# Designing a minibinder against a bacterial cytotoxin

The surface that the binder covers on this bacterial cytotoxin is mostly helical, with one tyrosine contributed by a strand. Aromatic and aliphatic side chains lie among lysines, glutamates and a glutamine, offering both nonpolar packing and polar partners.

The target sequence, which may be one domain of the toxin: MSSKHSFVYLPHFKRDYKKLSLEVKEKVQKAILRMGEDLKYPGLRVKKIKGTDSIWEARASQSVRLTFNLQGNTIILRTVGEHDILKRP

The starting binder, a helical miniprotein of 63 residues: PSEEARRLMAAVILNIEMLKSGGEISDELKELIRDVREARKGDYSLSEAKELYRRSEALLERQ

The two are predicted to dock like this:
């Protein structure tokens, strides 16, 4: 409804998302809604990833992370998962 | 709706957003969007959610 950002979903993100359990998919969907409303929402814990020029991380849950770029009002979703995604954000 | 049905519906909603970001909105996708909107107006069943999920996944596989 009141989204301040638009989204682009990269092919890698789509592949990562497809592998997730339904429970995790729900958490990811809720995180994405919150990102669209306000990237400063406290539970998201958005931060820039060390060693990258422009890649950010958000939390969908304690163990599930998303990575993304920001271009204007557009959030470009790159990867999602629990382990290894931060090795290749 | 049951917890499993809600989880499936959340997955359907994101699948639709990913499909829409592909640029073209096929007639099949328009029908899915319409059916999801109608289902969400009521207390949709698990079987309804499963079918909507199956349809959304089938469309994603074709991208």
């Amino acid at each position: 409804m009141s989204s301040k950002h638009s989204f682009v979903y990269l092919p890698h993100f789509k592949r990562d998302y497809k592998k997730l359990s339904l429970e995790v998919k729900e958490k990811v969907q809720k995180a994405i809604l919150r990102m669209g409303e306000d990237l400063k929402y406290p539970g998201l814990r958005v931060k820039k990833i060390k060693g990258t020029d422009s890649i950010w991380e958000a939390r969908a849950s304690q163990s599930v992370r998303l990575t993304f770029n920001l271009q204007g009002n557009t959030i470009i979703l790159r990867t999602v998962g629990e382990h290894d995604i931060l090795k290749r954000p | 709706p049951s917890e499993e049905a809600r989880r499936l519906m959340a997955a359907v909603i994101l699948n639709i957003e990913m499909l829409k970001s592909g640029g073209e909105i096929s007639d099949e996708l328009k029908e899915l969007i319409r059916d999801v909107r109608e289902a969400r107006k009521g207390d949709y069943s698990l079987s309804e959610a499963k079918e909507l999920y199956r349809r959304s996944e089938a469309l994603l596989e074709r991208q």

The structures here are computer predictions, and every outcome is calculated from the modelled interface rather than measured.

At the start, the binder's first helix makes most of the contacts. Its Leu14 and Met18 lie against a patch that includes target Tyr9 and Tyr17, while its Arg7 forms a salt bridge with target Glu26. From the third helix, binder Tyr53 reaches target Leu22 and Lys25. Each step alters the best design so far, called the reference, and is compared with it.

Step 1. Aspartate in place of Asn15, in the binder's first helix, leaves predicted binding essentially unchanged. The two side chains are similar in size and both only graze target Tyr17, so the added charge seems to have little to act on. The starting design remains the reference.

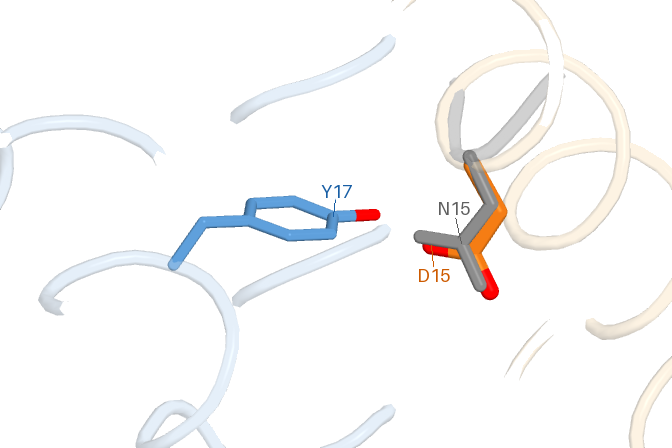
Aspartate in place of Asn15 beside target Tyr17, with the old side chain gray, the new one orange and the target blue. Each close-up shows one of several predicted models, with close polar atoms joined by dashes; the text counts only contacts that most of the models share.

Step 2. With isoleucine in place of Met18, also in the first helix, predicted binding is improved. Methionine lies against target Tyr9, Phe13, Lys14 and Tyr17, and isoleucine keeps all but Phe13. Binder Glu17 leaves target Tyr9, but binder Leu14 now reaches target Val28 and binder Asn15 hydrogen-bonds to target Tyr17. The shorter, branched side chain may let its neighbours settle more closely. This design becomes the reference.

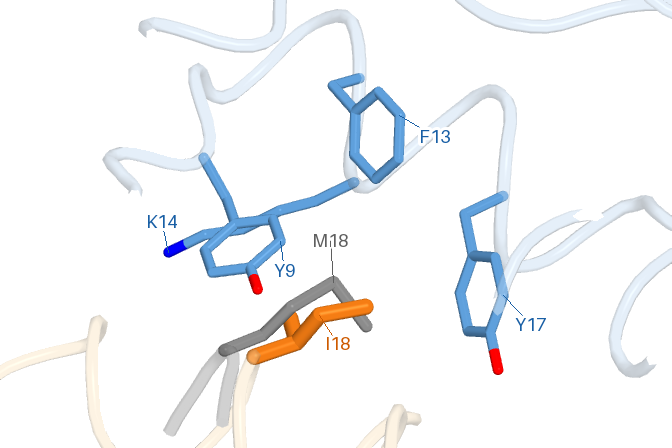
Isoleucine in place of Met18, with target Tyr9, Phe13, Lys14 and Tyr17.

Step 3. Tyrosine in place of Gln63, the binder's last residue, sends computed binding sharply down. Glutamine only brushes target Lys14 and Lys18, and tyrosine brushes Lys18 alone. However, the pose shifts, and binder Leu8, Ala10 and Leu14 lose their packing with target Leu22, Gln29 and Val28, respectively. Those losses probably outweigh the contacts gained elsewhere, and Gln63 stays.

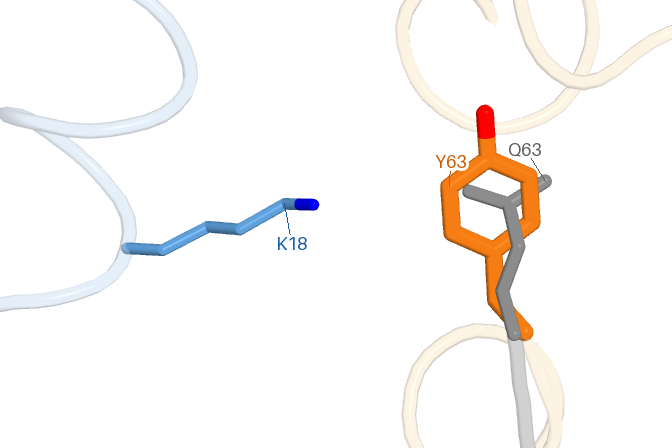
Tyrosine in place of Gln63 near target Lys18, with the old binder laid onto the new pose.

Step 4. Leucine in place of Ser21, in the first helix, makes predicted binding much weaker. Serine rests against target Tyr9, whereas the larger leucine only skims target Phe7 and Tyr9. The pose moves, separating binder Ala10 from target Gln29 and binder Leu14 from target Val28. Nearby aromatic rings apparently do not guarantee room for a hydrophobic side chain. Serine is retained.

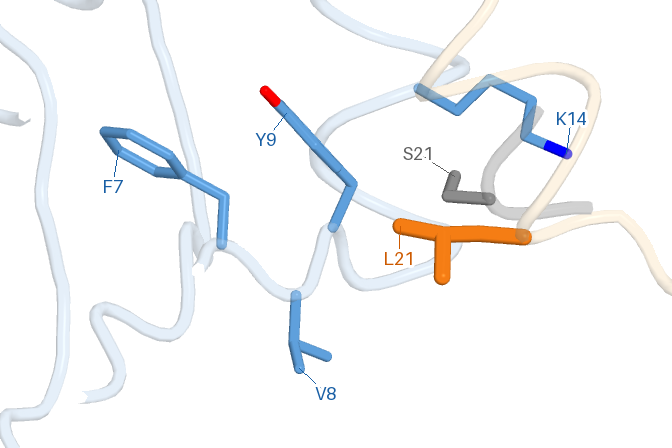
Leucine in place of Ser21, with target Phe7, Val8, Tyr9 and Lys14.

Step 5. With tyrosine in place of Leu14, midway along the first helix, the design is predicted to bind far worse. Leucine nestles among target Tyr9, Tyr17, Val28, Gln29 and Ile32. The variant cannot be placed reliably on the target, so its contacts are unknown, but a rigid ring with a polar tip may not fit this largely nonpolar pocket. The reference stands.

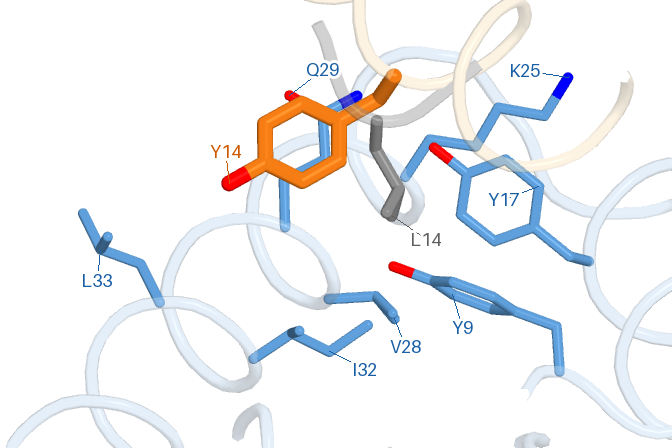
Tyrosine in place of Leu14, among target residues including Tyr9, Tyr17, Val28 and Ile32.

Step 6. Isoleucine in place of Leu14 makes little difference to predicted binding. It keeps target Gln29 and Ile32 and adds Leu33, while giving up Tyr9, Tyr17 and Val28. Other contacts rearrange too: binder Ala10 moves onto target Leu33, and binder Arg7 approaches the like charge of target Lys30. An aliphatic residue of the same size seems to support an alternative fit, but leucine stays.

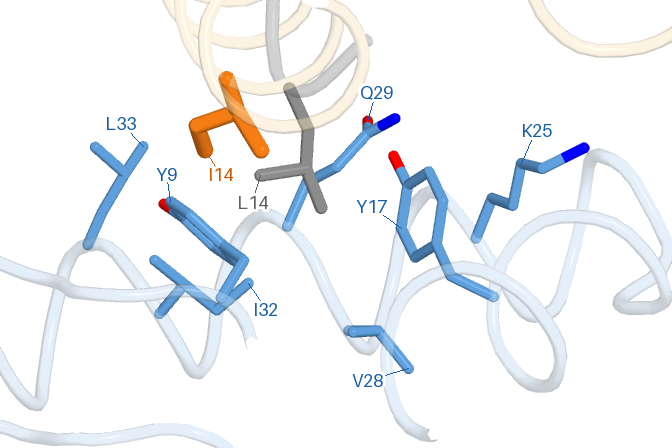
Isoleucine in place of Leu14, among target residues including Gln29, Ile32 and Leu33.

Step 7. Isoleucine in place of Asn15 greatly reduces predicted binding. Asparagine both lies against target Tyr17 and hydrogen-bonds to it, while isoleucine, whose side chain cannot form that bond, hardly meets it. Packing with target Val28 and Gln29 also suffers at neighbouring binder positions. The site appears to need a polar partner for the tyrosine, and the substitution is dropped.

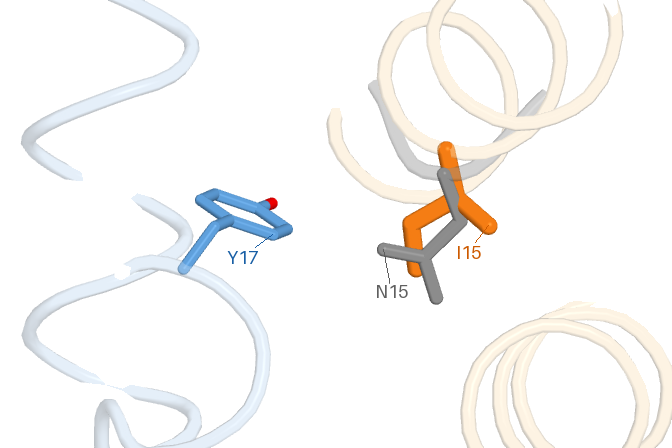
Isoleucine in place of Asn15, beside target Tyr17.

Step 8. Phenylalanine in place of Ile18, alanine in place of Glu57 and tyrosine in place of Leu60 together make predicted binding much weaker. Phenylalanine regains target Phe13. In the third helix, tyrosine trades a backbone hydrogen bond to target Lys18 for a bond to the backbone of target Lys14, and alanine gives up the salt bridge to target Lys25. The bond between binder Asn15 and target Tyr17 also disappears. The larger rings may gain contacts at their neighbours' expense, but no single substitution can be blamed, and none is kept.

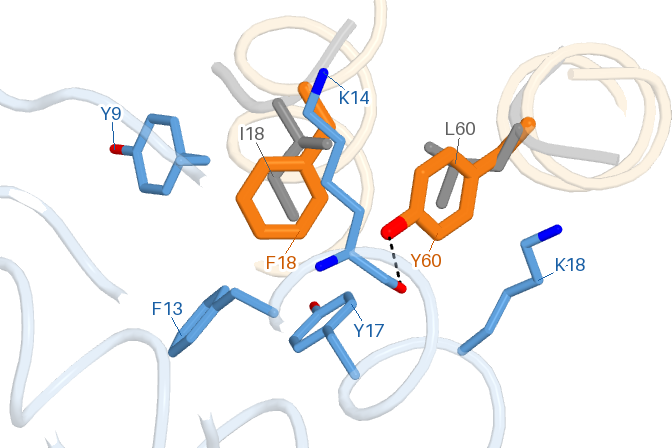
Phenylalanine in place of Ile18 and tyrosine in place of Leu60, with target Tyr9, Phe13, Lys14, Tyr17 and Lys18.

Step 9. Aspartate in place of Asn15, now in a binder carrying Ile18, improves predicted binding. Both residues touch target Tyr17 and hydrogen-bond to it, while binder Glu17 takes over from Ser21 against target Tyr9. A charged carboxylate may accept the tyrosine's hydrogen bond more strongly than an amide does. That would also fit step 1, where neither residue forms the bond: a substitution's value can depend on its surroundings. The new reference carries Asp15 and Ile18.

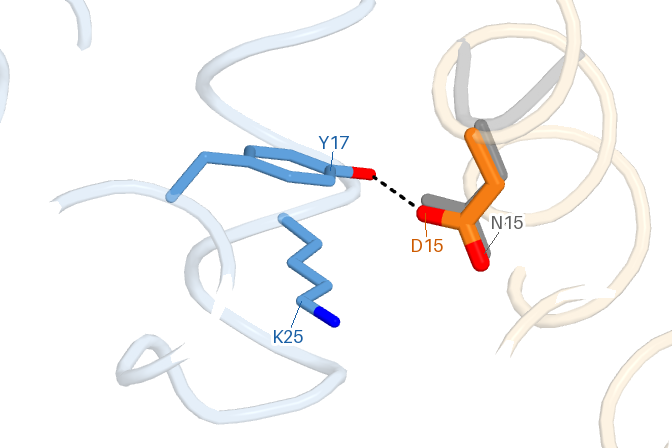
Aspartate in place of Asn15, with target Tyr17 and Lys25.

Step 10. With histidine in place of Glu17, in the first helix, computed binding goes down steeply. Glutamate lies along target Tyr9, whereas histidine makes only glancing contact. The flexible stem of glutamate may follow the aromatic ring in a way that imidazole cannot. Glutamate stays.

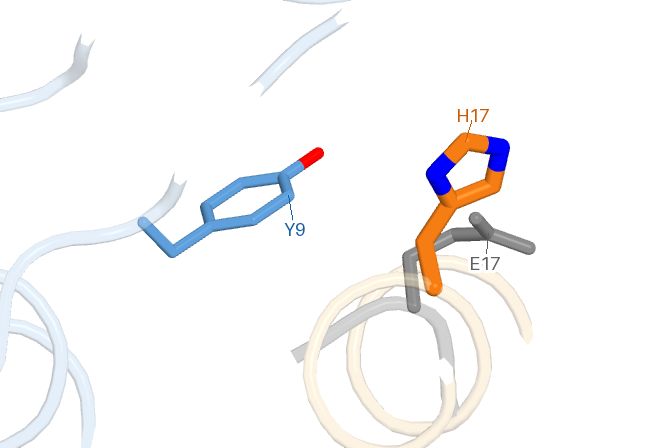
Histidine in place of Glu17, beside target Tyr9.

Step 11. A binder with glutamine in place of Leu8, phenylalanine in place of Tyr53 and alanine in place of Glu57 is predicted to bind far worse. Glutamine maintains contact with target Leu22, but phenylalanine loses it, and alanine removes the salt bridge to target Lys25. Despite some new packing elsewhere, binder Leu14 also comes away from target Tyr9 and Val28. These effects cannot be separated, and all three substitutions are discarded.

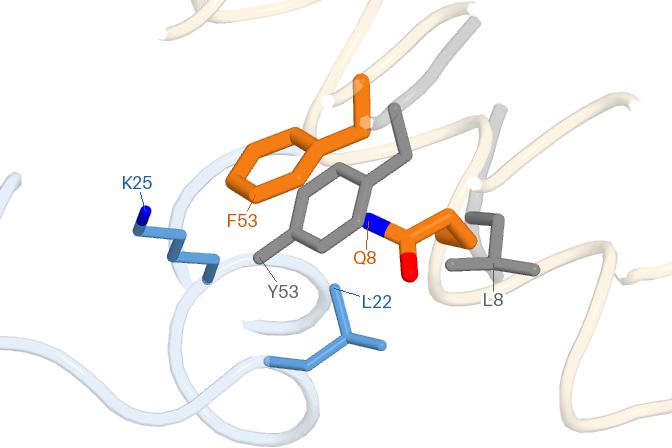
Glutamine in place of Leu8 and phenylalanine in place of Tyr53, with target Leu22 and Lys25.

Step 12. Asparagine in place of Ala10, in the first helix, leaves predicted binding greatly reduced. Alanine sits against target Gln29, while asparagine only grazes Gln29 and Glu26. Binder Asp15 loses its hydrogen bond to target Tyr17, and binder Leu14 loses target Val28. A larger, polar side chain plausibly keeps the helix from seating closely. Alanine remains.

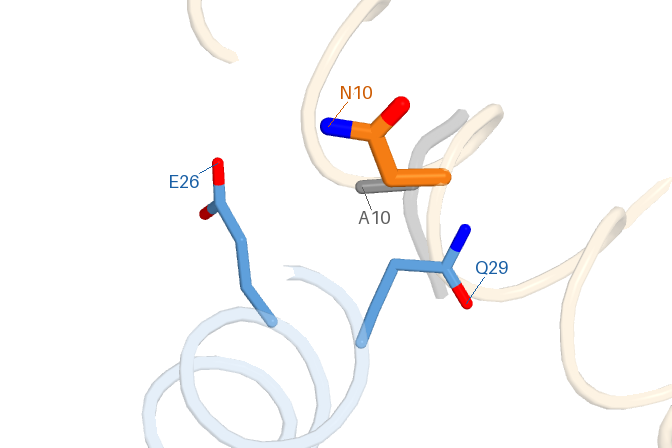
Asparagine in place of Ala10, with target Glu26 and Gln29.

Step 13. Alanine in place of Leu14, isoleucine in place of Glu57 and aspartate in place of Glu61 bring a large fall in computed binding. No dependable pose emerges, so the new contacts are unknown. Emptying the pocket around binder Leu14 is a plausible cause, but isoleucine also cannot form the salt bridge to target Lys25. Binder Glu61 has only a marginal contact with target Lys18 to lose. The reference is unchanged.

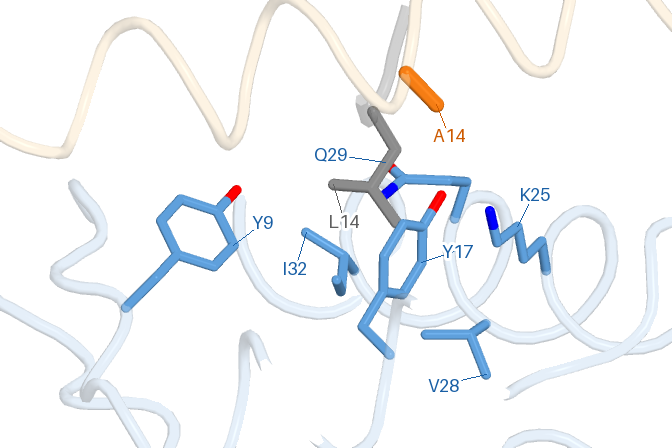
Alanine in place of Leu14, among target residues including Tyr9, Tyr17, Val28 and Ile32.

Step 14. With alanine in place of Arg7, tyrosine in place of Leu8 and asparagine in place of Glu61, predicted binding is stronger. Alanine still touches target Glu26, tyrosine covers target Leu22, and asparagine stays at the fringe of target Lys18. Binder Ala10, Ala11 and Ser21 gain packing with target Glu26, Lys25 and Tyr9, respectively. Closer seating of the first helix may outweigh the lost salt bridges from binder Arg7 and Glu57. All three substitutions enter the reference, with their individual contributions unknown.

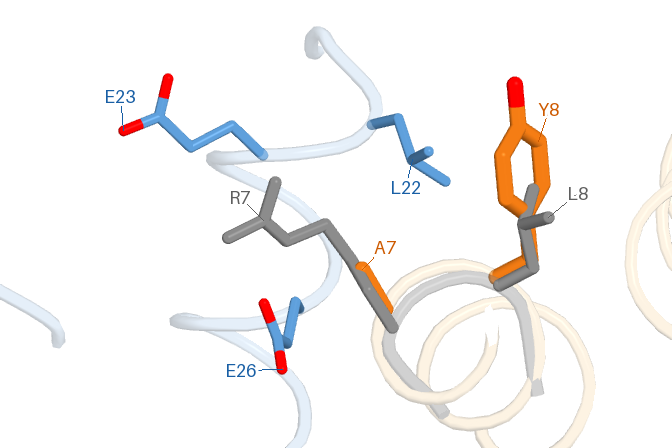
Alanine in place of Arg7 and tyrosine in place of Leu8, with target Leu22, Glu23 and Glu26.

Step 15. Arginine in place of Ala11, in the first helix, makes predicted binding far weaker. Alanine tucks against target Lys25, and its backbone hydrogen-bonds to target Tyr17. Arginine instead reaches target Gln29 and forms a salt bridge with target Glu26, and binder Glu57 regains its own bridge. Yet binder Ala7 and Ala10 lose target Glu26, and binder Leu14 loses target Val28. Charge pairing seems poor compensation for close packing here, and Ala11 is kept.

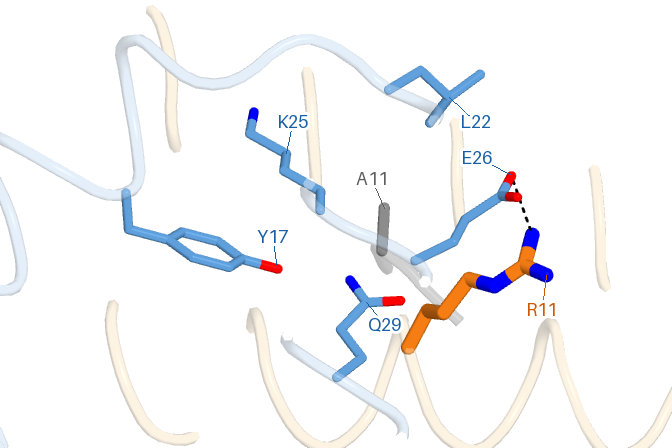
Arginine in place of Ala11, with target Tyr17, Leu22, Lys25, Glu26 and Gln29.

Step 16. With asparagine in place of Ala7, computed binding goes down. Either residue rests on target Glu26, and the variant even gains polar contacts, including a salt bridge from binder Asp15 to target Lys25. The contacts do not explain the decline. Alanine stays.

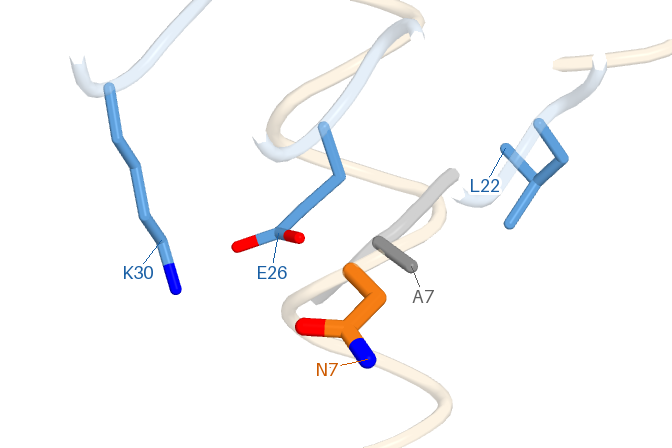
Asparagine in place of Ala7, with target Leu22, Glu26 and Lys30.

Step 17. Aspartate in place of Gln63 leaves predicted binding about the same. Glutamine brushes target Lys14 and Lys18, while aspartate brushes only Lys18 and forms no salt bridge. An exposed chain end may be too mobile to profit from the opposite charge nearby. The substitution is not carried forward.

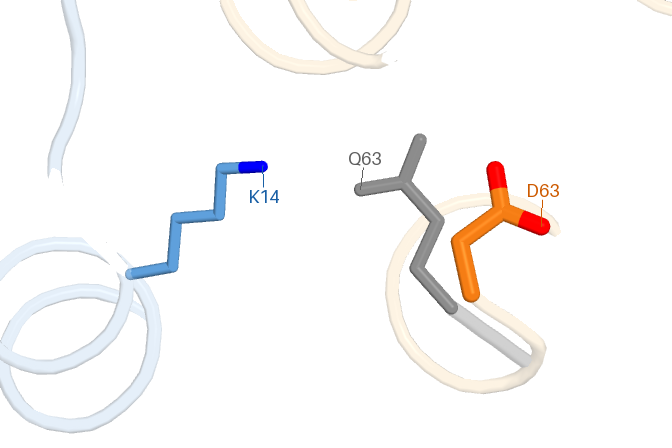
Aspartate in place of Gln63, with target Lys14.

The best design overall comes from step 14 and is predicted to bind far better than the start. Its new residues are Ala7, Tyr8, Asp15, Ile18 and Asn61, and its interface is modelled with confidence.

The final sequence: PSEEARAYMAAVILDIEILKSGGEISDELKELIRDVREARKGDYSLSEAKELYRRSEALLNRQ

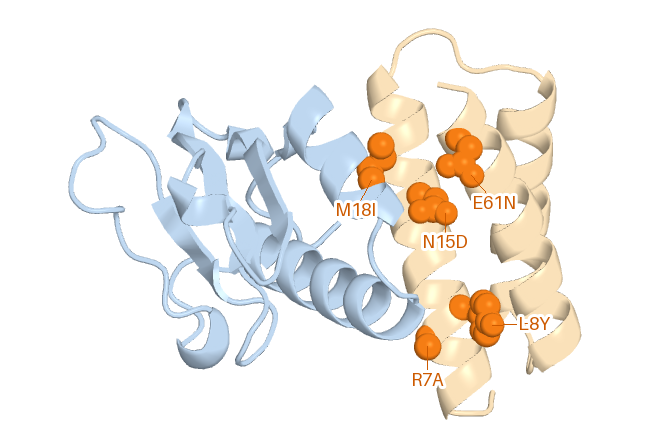
The final complex, with the target pale blue, the binder pale orange and the side chains that differ from the start as orange spheres.

Against this target, the predictions favor a closely seated first helix with medium-sized aliphatic side chains at its centre. Binder position 14 takes leucine or isoleucine near target Gln29 and Ile32, and position 18 does best with isoleucine against target Tyr9, Lys14 and Tyr17. Alongside that isoleucine, position 15 favors a hydrogen-bond acceptor for target Tyr17, preferably aspartate.

Around this centre, the predictions favor small binder residues: alanine at positions 7, 10 and 11, and serine at 21. Binder Glu17 is worth keeping against target Tyr9. Binder Tyr8 and Tyr53 cover target Leu22, and binder Leu60 meets target Tyr17 and Lys18, although these three positions are varied only in combinations.

The changes to avoid are tyrosine at binder position 14 or 63, isoleucine at 15, histidine at 17, and added bulk at the small positions. Extra salt bridges or aromatic contacts do not appear to help predicted binding when they come at the cost of the first helix's fit.